Mutations of a helical minibinder against a sigma-70 family factor

The chemical problem at this site is to cover leucine, valine and tyrosine side chains that lie among arginines and glutamates, without burying a charge that has no partner. The target is a sigma-70 family RNA polymerase sigma factor from Phycisphaerae, possibly a single domain of it.

Target sequence: MTIPPPAIRPGEPDDETLIEACIAGDDAAWTTLVDRYGRLVFSIPRRYRFDRTQSEDAFQEVFAILFRQLPRLRNRAGLPKWLMTTTHRVCRQIIRRRTLPLDPLHPALEQAAPPQDLLAEWERAHAVRGALRALGGRCEELLTALYLERAEVRYEHIAERLGMPIGSIGPTRARCLEKLLELLEKTDRSG

Starting binder, 65 residues: GLTLKQRIHQVFAASGRELQRDLDAAKAAGLDSPADKDRVRLRVHRKYFVIFLNVVFNHIDARNQ

All structures and binding outcomes here are computed rather than measured. Each design is made from, and compared with, the best so far, called the incumbent. Mutations are always in the binder, and lie in its second helix unless noted.

Design 1. The mutation is V56→A, made in a starting binder that has no reliably modelled pose and hence no assignable contacts. With alanine introduced, predicted affinity holds about steady. The pose remains undefined, and V56 is kept.

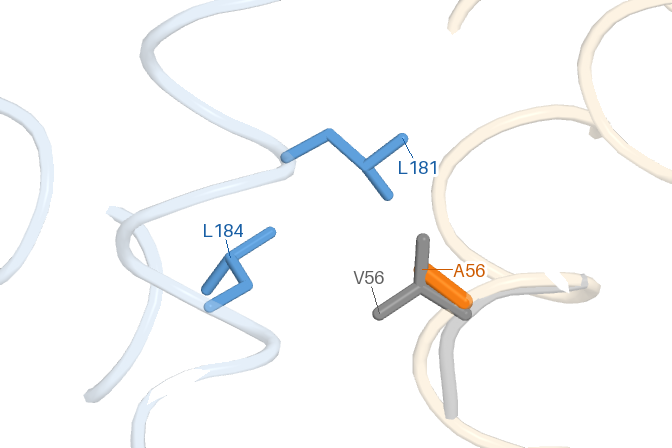
V56→A is shown with target L181 and L184, with the old side chain gray, the new one orange and the target's residues blue. Dashes in these pictures mark polar contacts in a single prediction; the discussion ignores those that don't recur across predictions.

Design 2. Consider R41→L with F49→R, neither old residue having known contacts. Relative to the incumbent, predicted affinity is lowered. The pair removes a positive charge at one position and puts one in place of an aromatic ring at another, but without a dependable pose the loss cannot be traced to either. Both are discarded.

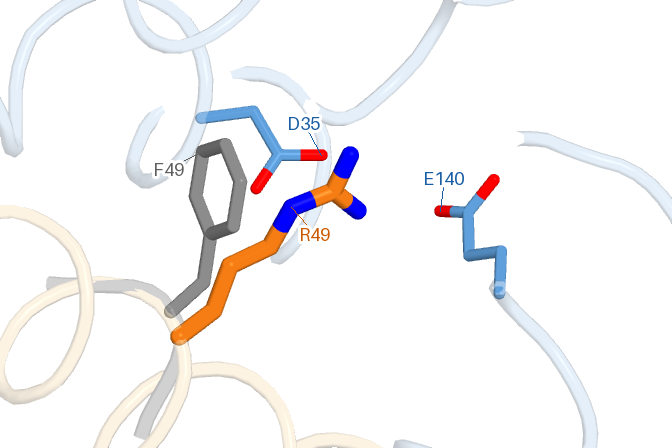
F49→R is shown with target D35 and E140, the old binder laid onto the new pose.

Design 3. H45→W replaces a histidine that likewise has no assignable partners. Predicted binding goes up sharply. A defined pose emerges, with W45 against target Y147, Y155, G170 and R173. The indole suits a patch of tyrosine rings, an arginine and the exposed backbone of a glycine, and plausibly helps settle the binder there, though other side chains might also serve. This design becomes the incumbent.

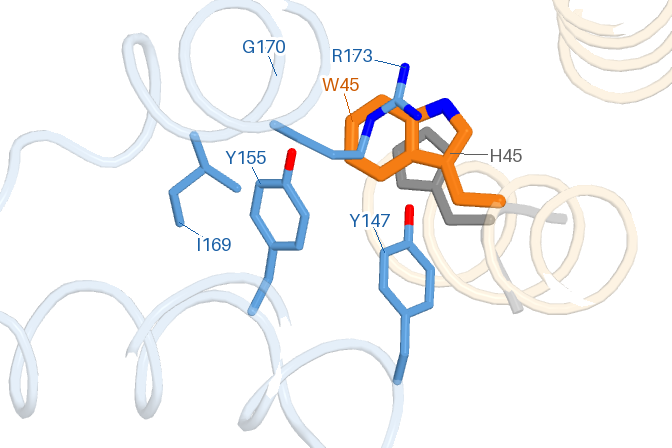
H45→W is shown with target Y147, Y155, I169, G170 and R173.

Design 4. I60→S alters an isoleucine that rests against target D188. The mutation is predicted to impair binding severely. The model no longer places the binder reliably, perhaps because serine offers little nonpolar surface and favors a helix less. I60 is retained.

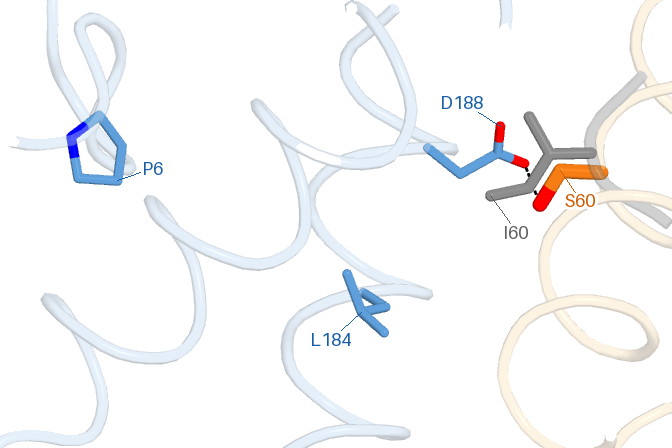
I60→S is shown with target P6, L184 and D188.

Design 5. G16→D, in the first helix, is paired with N54→D. G16 has no stable target contact, and N54 only grazes target R124. With both introduced, predicted affinity rises. D54 forms a salt bridge with R124, while D16 finds no steady partner. Binder H9 also gains contact with target E178, and binder R63 loses a salt bridge to target D188. The new charge pair is the likeliest cause, but neither mutation is tested alone. Both are carried forward.

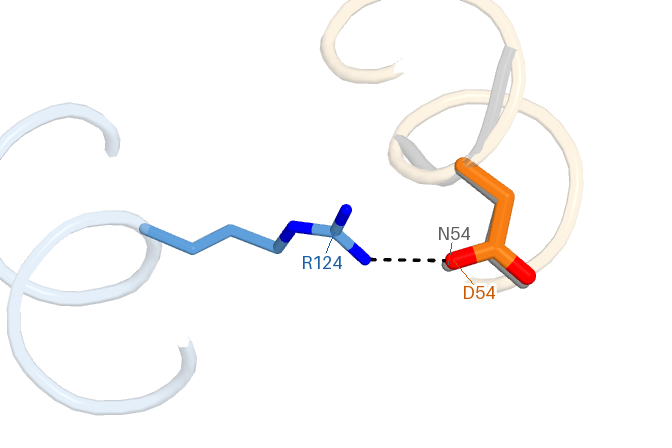
N54→D is shown with target R124.

Design 6. Consider R46→I, at an arginine that hydrogen-bonds to the backbone of target L146 and lies against Y147. Predicted affinity is greatly lowered. Isoleucine still touches Y147, but the hydrogen bond is gone, as is the contact of binder H9 with target E178. Nonpolar packing apparently cannot replace a donor that reaches the target backbone, and R46 stays.

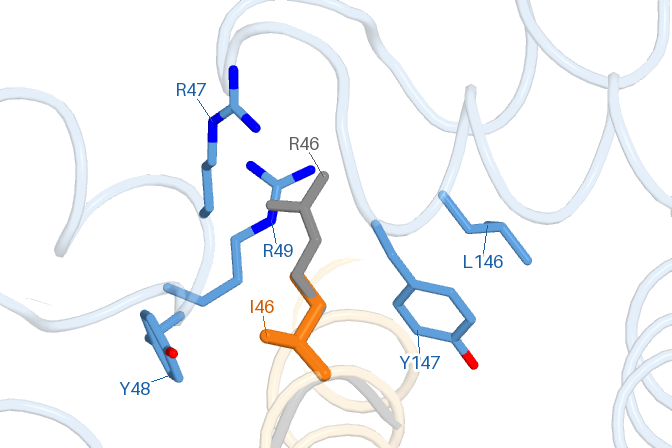
R46→I is shown with target R47, Y48, R49, L146 and Y147, the old binder laid onto the new pose.

Design 7. V56→L enlarges a valine that now contacts target L184. Computed binding goes down steeply. Leucine touches the same residue, so the contacts do not explain the loss; the longer side chain may be too large for the gap between helices. The incumbent stands.

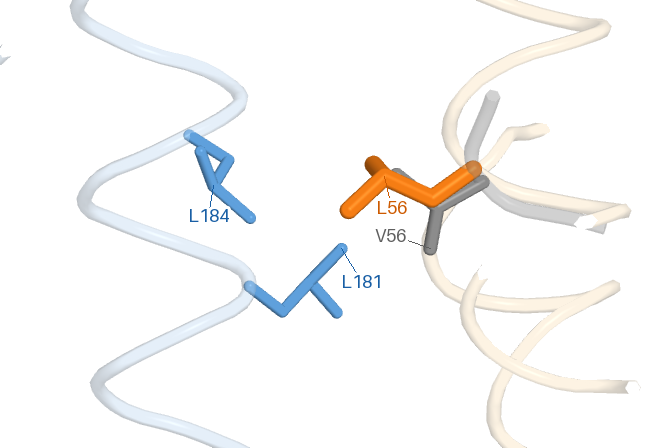
V56→L is shown with target L181 and L184.

Design 8. D38→M replaces an aspartate lying against target Y155. In the model, it impairs binding. Methionine keeps Y155 and reaches target I166, while binder R63 regains its bridge to target D188 and binder H9 loses target E178. These distant changes suggest a shift of the binder that outweighs the added nonpolar contact. D38 is kept.

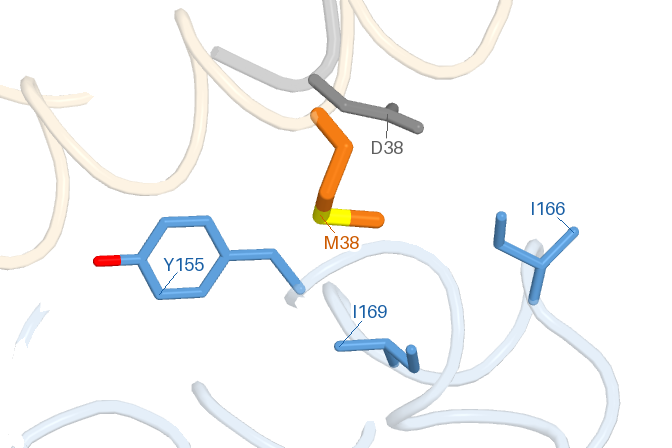
D38→M is shown with target Y155, I166 and I169.

Design 9. F52→Q exchanges a ring that sits on target L180 and L181 for a polar amide. With glutamine introduced, predicted affinity rises. Q52 keeps only L181, but binder F12, V56 and F57 gain contacts with target A174, L181 and L184, respectively. Binder L4 loses target L181, and the packing of binder H9 on target E178 lapses. Removing the bulky ring may let neighboring side chains seat more closely. This design is the new incumbent.

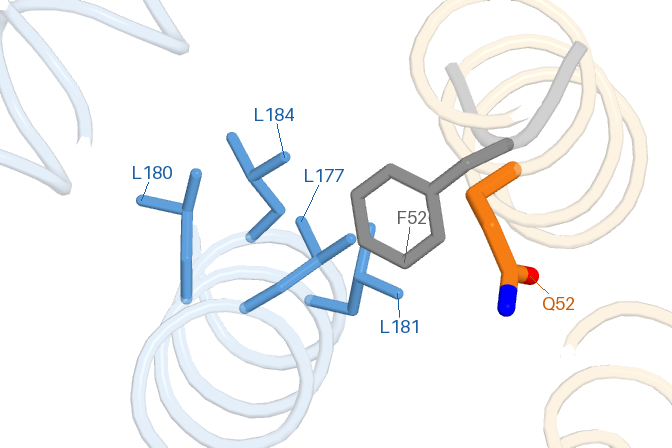
F52→Q is shown with target L177, L180, L181 and L184.

Design 10. Consider R46→M, where the arginine now hydrogen-bonds to the backbone of target L146 and E149 and still lies against Y147. Predicted affinity is sharply lowered, and no reliable pose remains. Methionine is long and flexible but, like isoleucine, has no side-chain donor, which again points to the guanidinium group. The mutation is dropped.

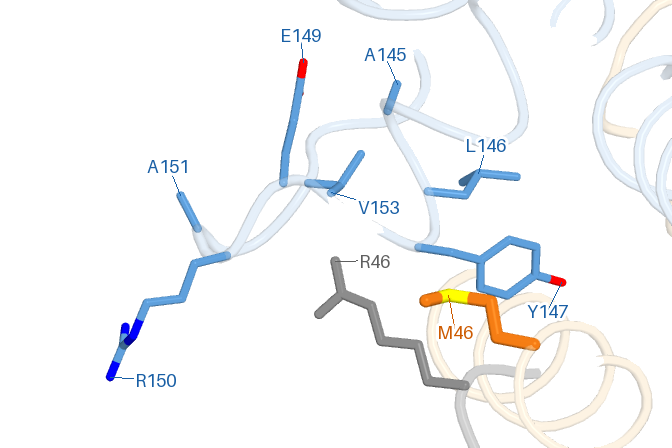
R46→M is shown with target L146, Y147, E149 and nearby residues, the variant laid onto the earlier pose.

Design 11. F49→E is combined with R63→Y. F49 covers target Y147 and L177, while R63 makes a salt bridge and a backbone hydrogen bond with target E185. Predicted binding goes down markedly, and the pose becomes uncertain. Placing a carboxylate on nonpolar surface and removing a charge pair could each be costly, and their effects cannot be separated. Neither is kept.

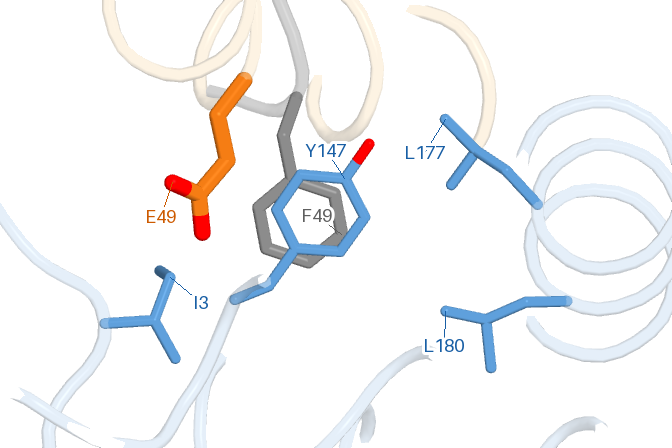
F49→E is shown with target I3, Y147, L177 and L180, the variant laid onto the earlier pose.

Design 12. V56→T alters a valine now in contact with target L181, L184 and E185. It probably makes little difference to binding, as modelled. Threonine keeps both leucines but not E185. Binder R63 adds packing on target E185 and binder N64 hydrogen-bonds to target D188, while binder F12 and R41 lose target E178 and Y155. Threonine has nearly the shape of valine, which may explain the tolerance. The incumbent is unchanged.

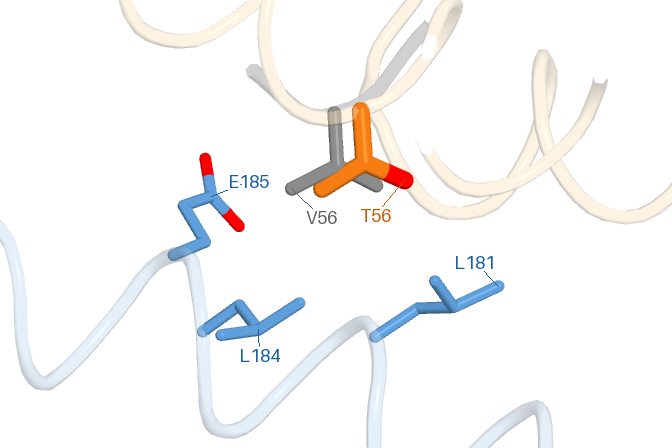
V56→T is shown with target L181, L184 and E185.

Design 13. V50→A trims a valine with no consistent target contact. With alanine introduced, predicted affinity holds roughly steady. A50 has no steady partner either, and binder R41 loses contact with target Y155 at no evident cost. Position 50 seems to contribute little to the interface, and valine remains.

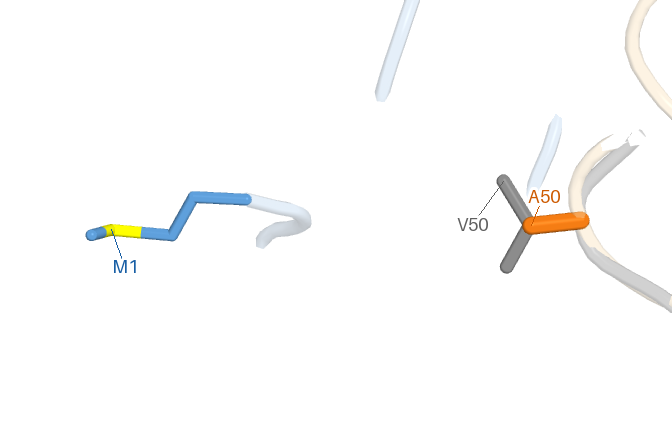
V50→A is shown with target M1.

Design 14. Consider F49→Y with L53→Y. F49 lies on target Y147 and L177, and L53 on target V128. Predicted affinity is greatly lowered, and the binder has no dependable placement. The added hydroxyls or the extra bulk at position 53 may not fit this nonpolar stretch, but neither mutation can be singled out. Both are discarded.

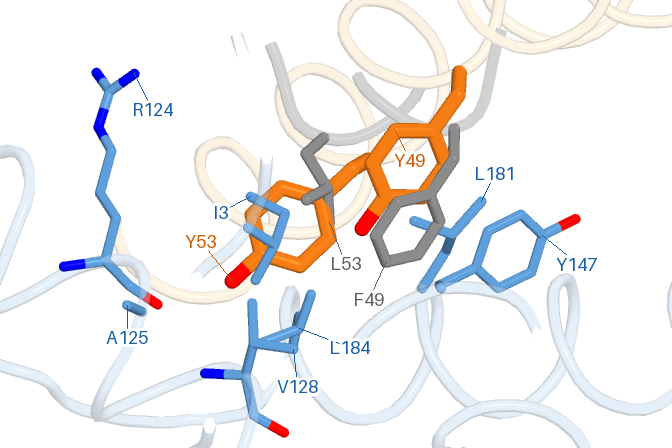
F49→Y and L53→Y are shown with target V128, Y147, L181, L184 and nearby residues, the variant laid onto the earlier pose.

Design 15. W45→N removes the indole from target Y147, Y155, G170 and R173. Predicted binding stays about where it was. Asparagine keeps Y147 and R173. Binder L42 takes up contact with target Y155, while binder D38 hydrogen-bonds to the Y155 backbone and escapes the like charge of target E156. These adjustments may compensate, so the ring that helped in design 3 appears dispensable in this later background. W45 is nevertheless retained.

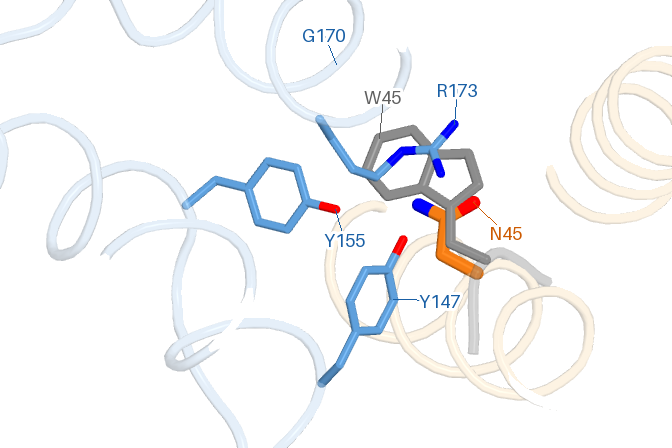
W45→N is shown with target Y147, Y155, G170 and R173.

Design 16. V56→K puts a long, charged side chain in place of the valine touching target L181, L184 and E185. It is predicted to impair binding severely, and the pose is no longer well defined. As with leucine, excess length is a plausible cause, here compounded by a charge beside the target's leucines. V56 stays.

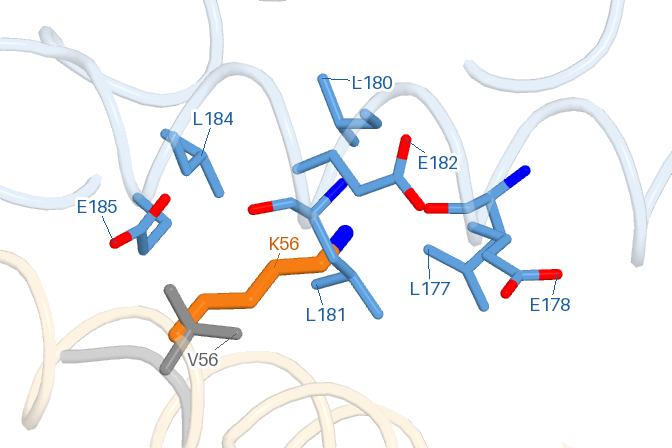
V56→K is shown with target L181, L184, E185 and nearby residues, the variant laid onto the earlier pose.

The best overall is design 9, which carries G16→D, H45→W, F52→Q and N54→D. It has a confidently modelled interface and is predicted to bind far better than the starting binder.

Final binder: GLTLKQRIHQVFAASDRELQRDLDAAKAAGLDSPADKDRVRLRVWRKYFVIQLDVVFNHIDARNQ

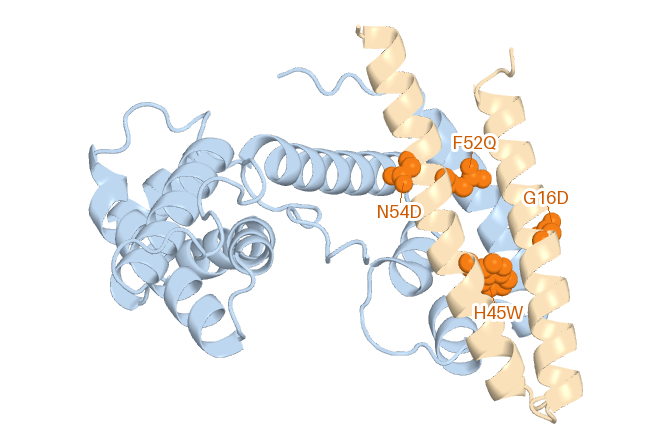
The final complex is shown with the target pale blue, the binder pale orange and the side chains that differ from the start as orange spheres.

Against this target, the predictions favor a nonpolar center flanked by specific polar contacts. Binder F49, L53, V56 and F57 cover target Y147, V128, L177, L181 and L184, with I8 and F12 contributing from the first helix. Around them, the model favors arginine at binder position 46 for the backbone of target L146 and E149, and isoleucine over serine at 60. The final pose also pairs binder D54 and D61 with target R124, and binder R63 with target E185, although none of these pairs is tested in isolation.

Binder position 56 is best kept compact, as valine or threonine, and 52 does better with glutamine than phenylalanine. Tryptophan at 45 improves greatly on the starting histidine, though asparagine serves about as well in the final background. The predictions disfavor nonpolar replacements for R46, leucine or lysine at 56, and methionine at 38. Every design that changes F49 also fares worse, but always alongside another mutation, so the need for phenylalanine there remains an inference.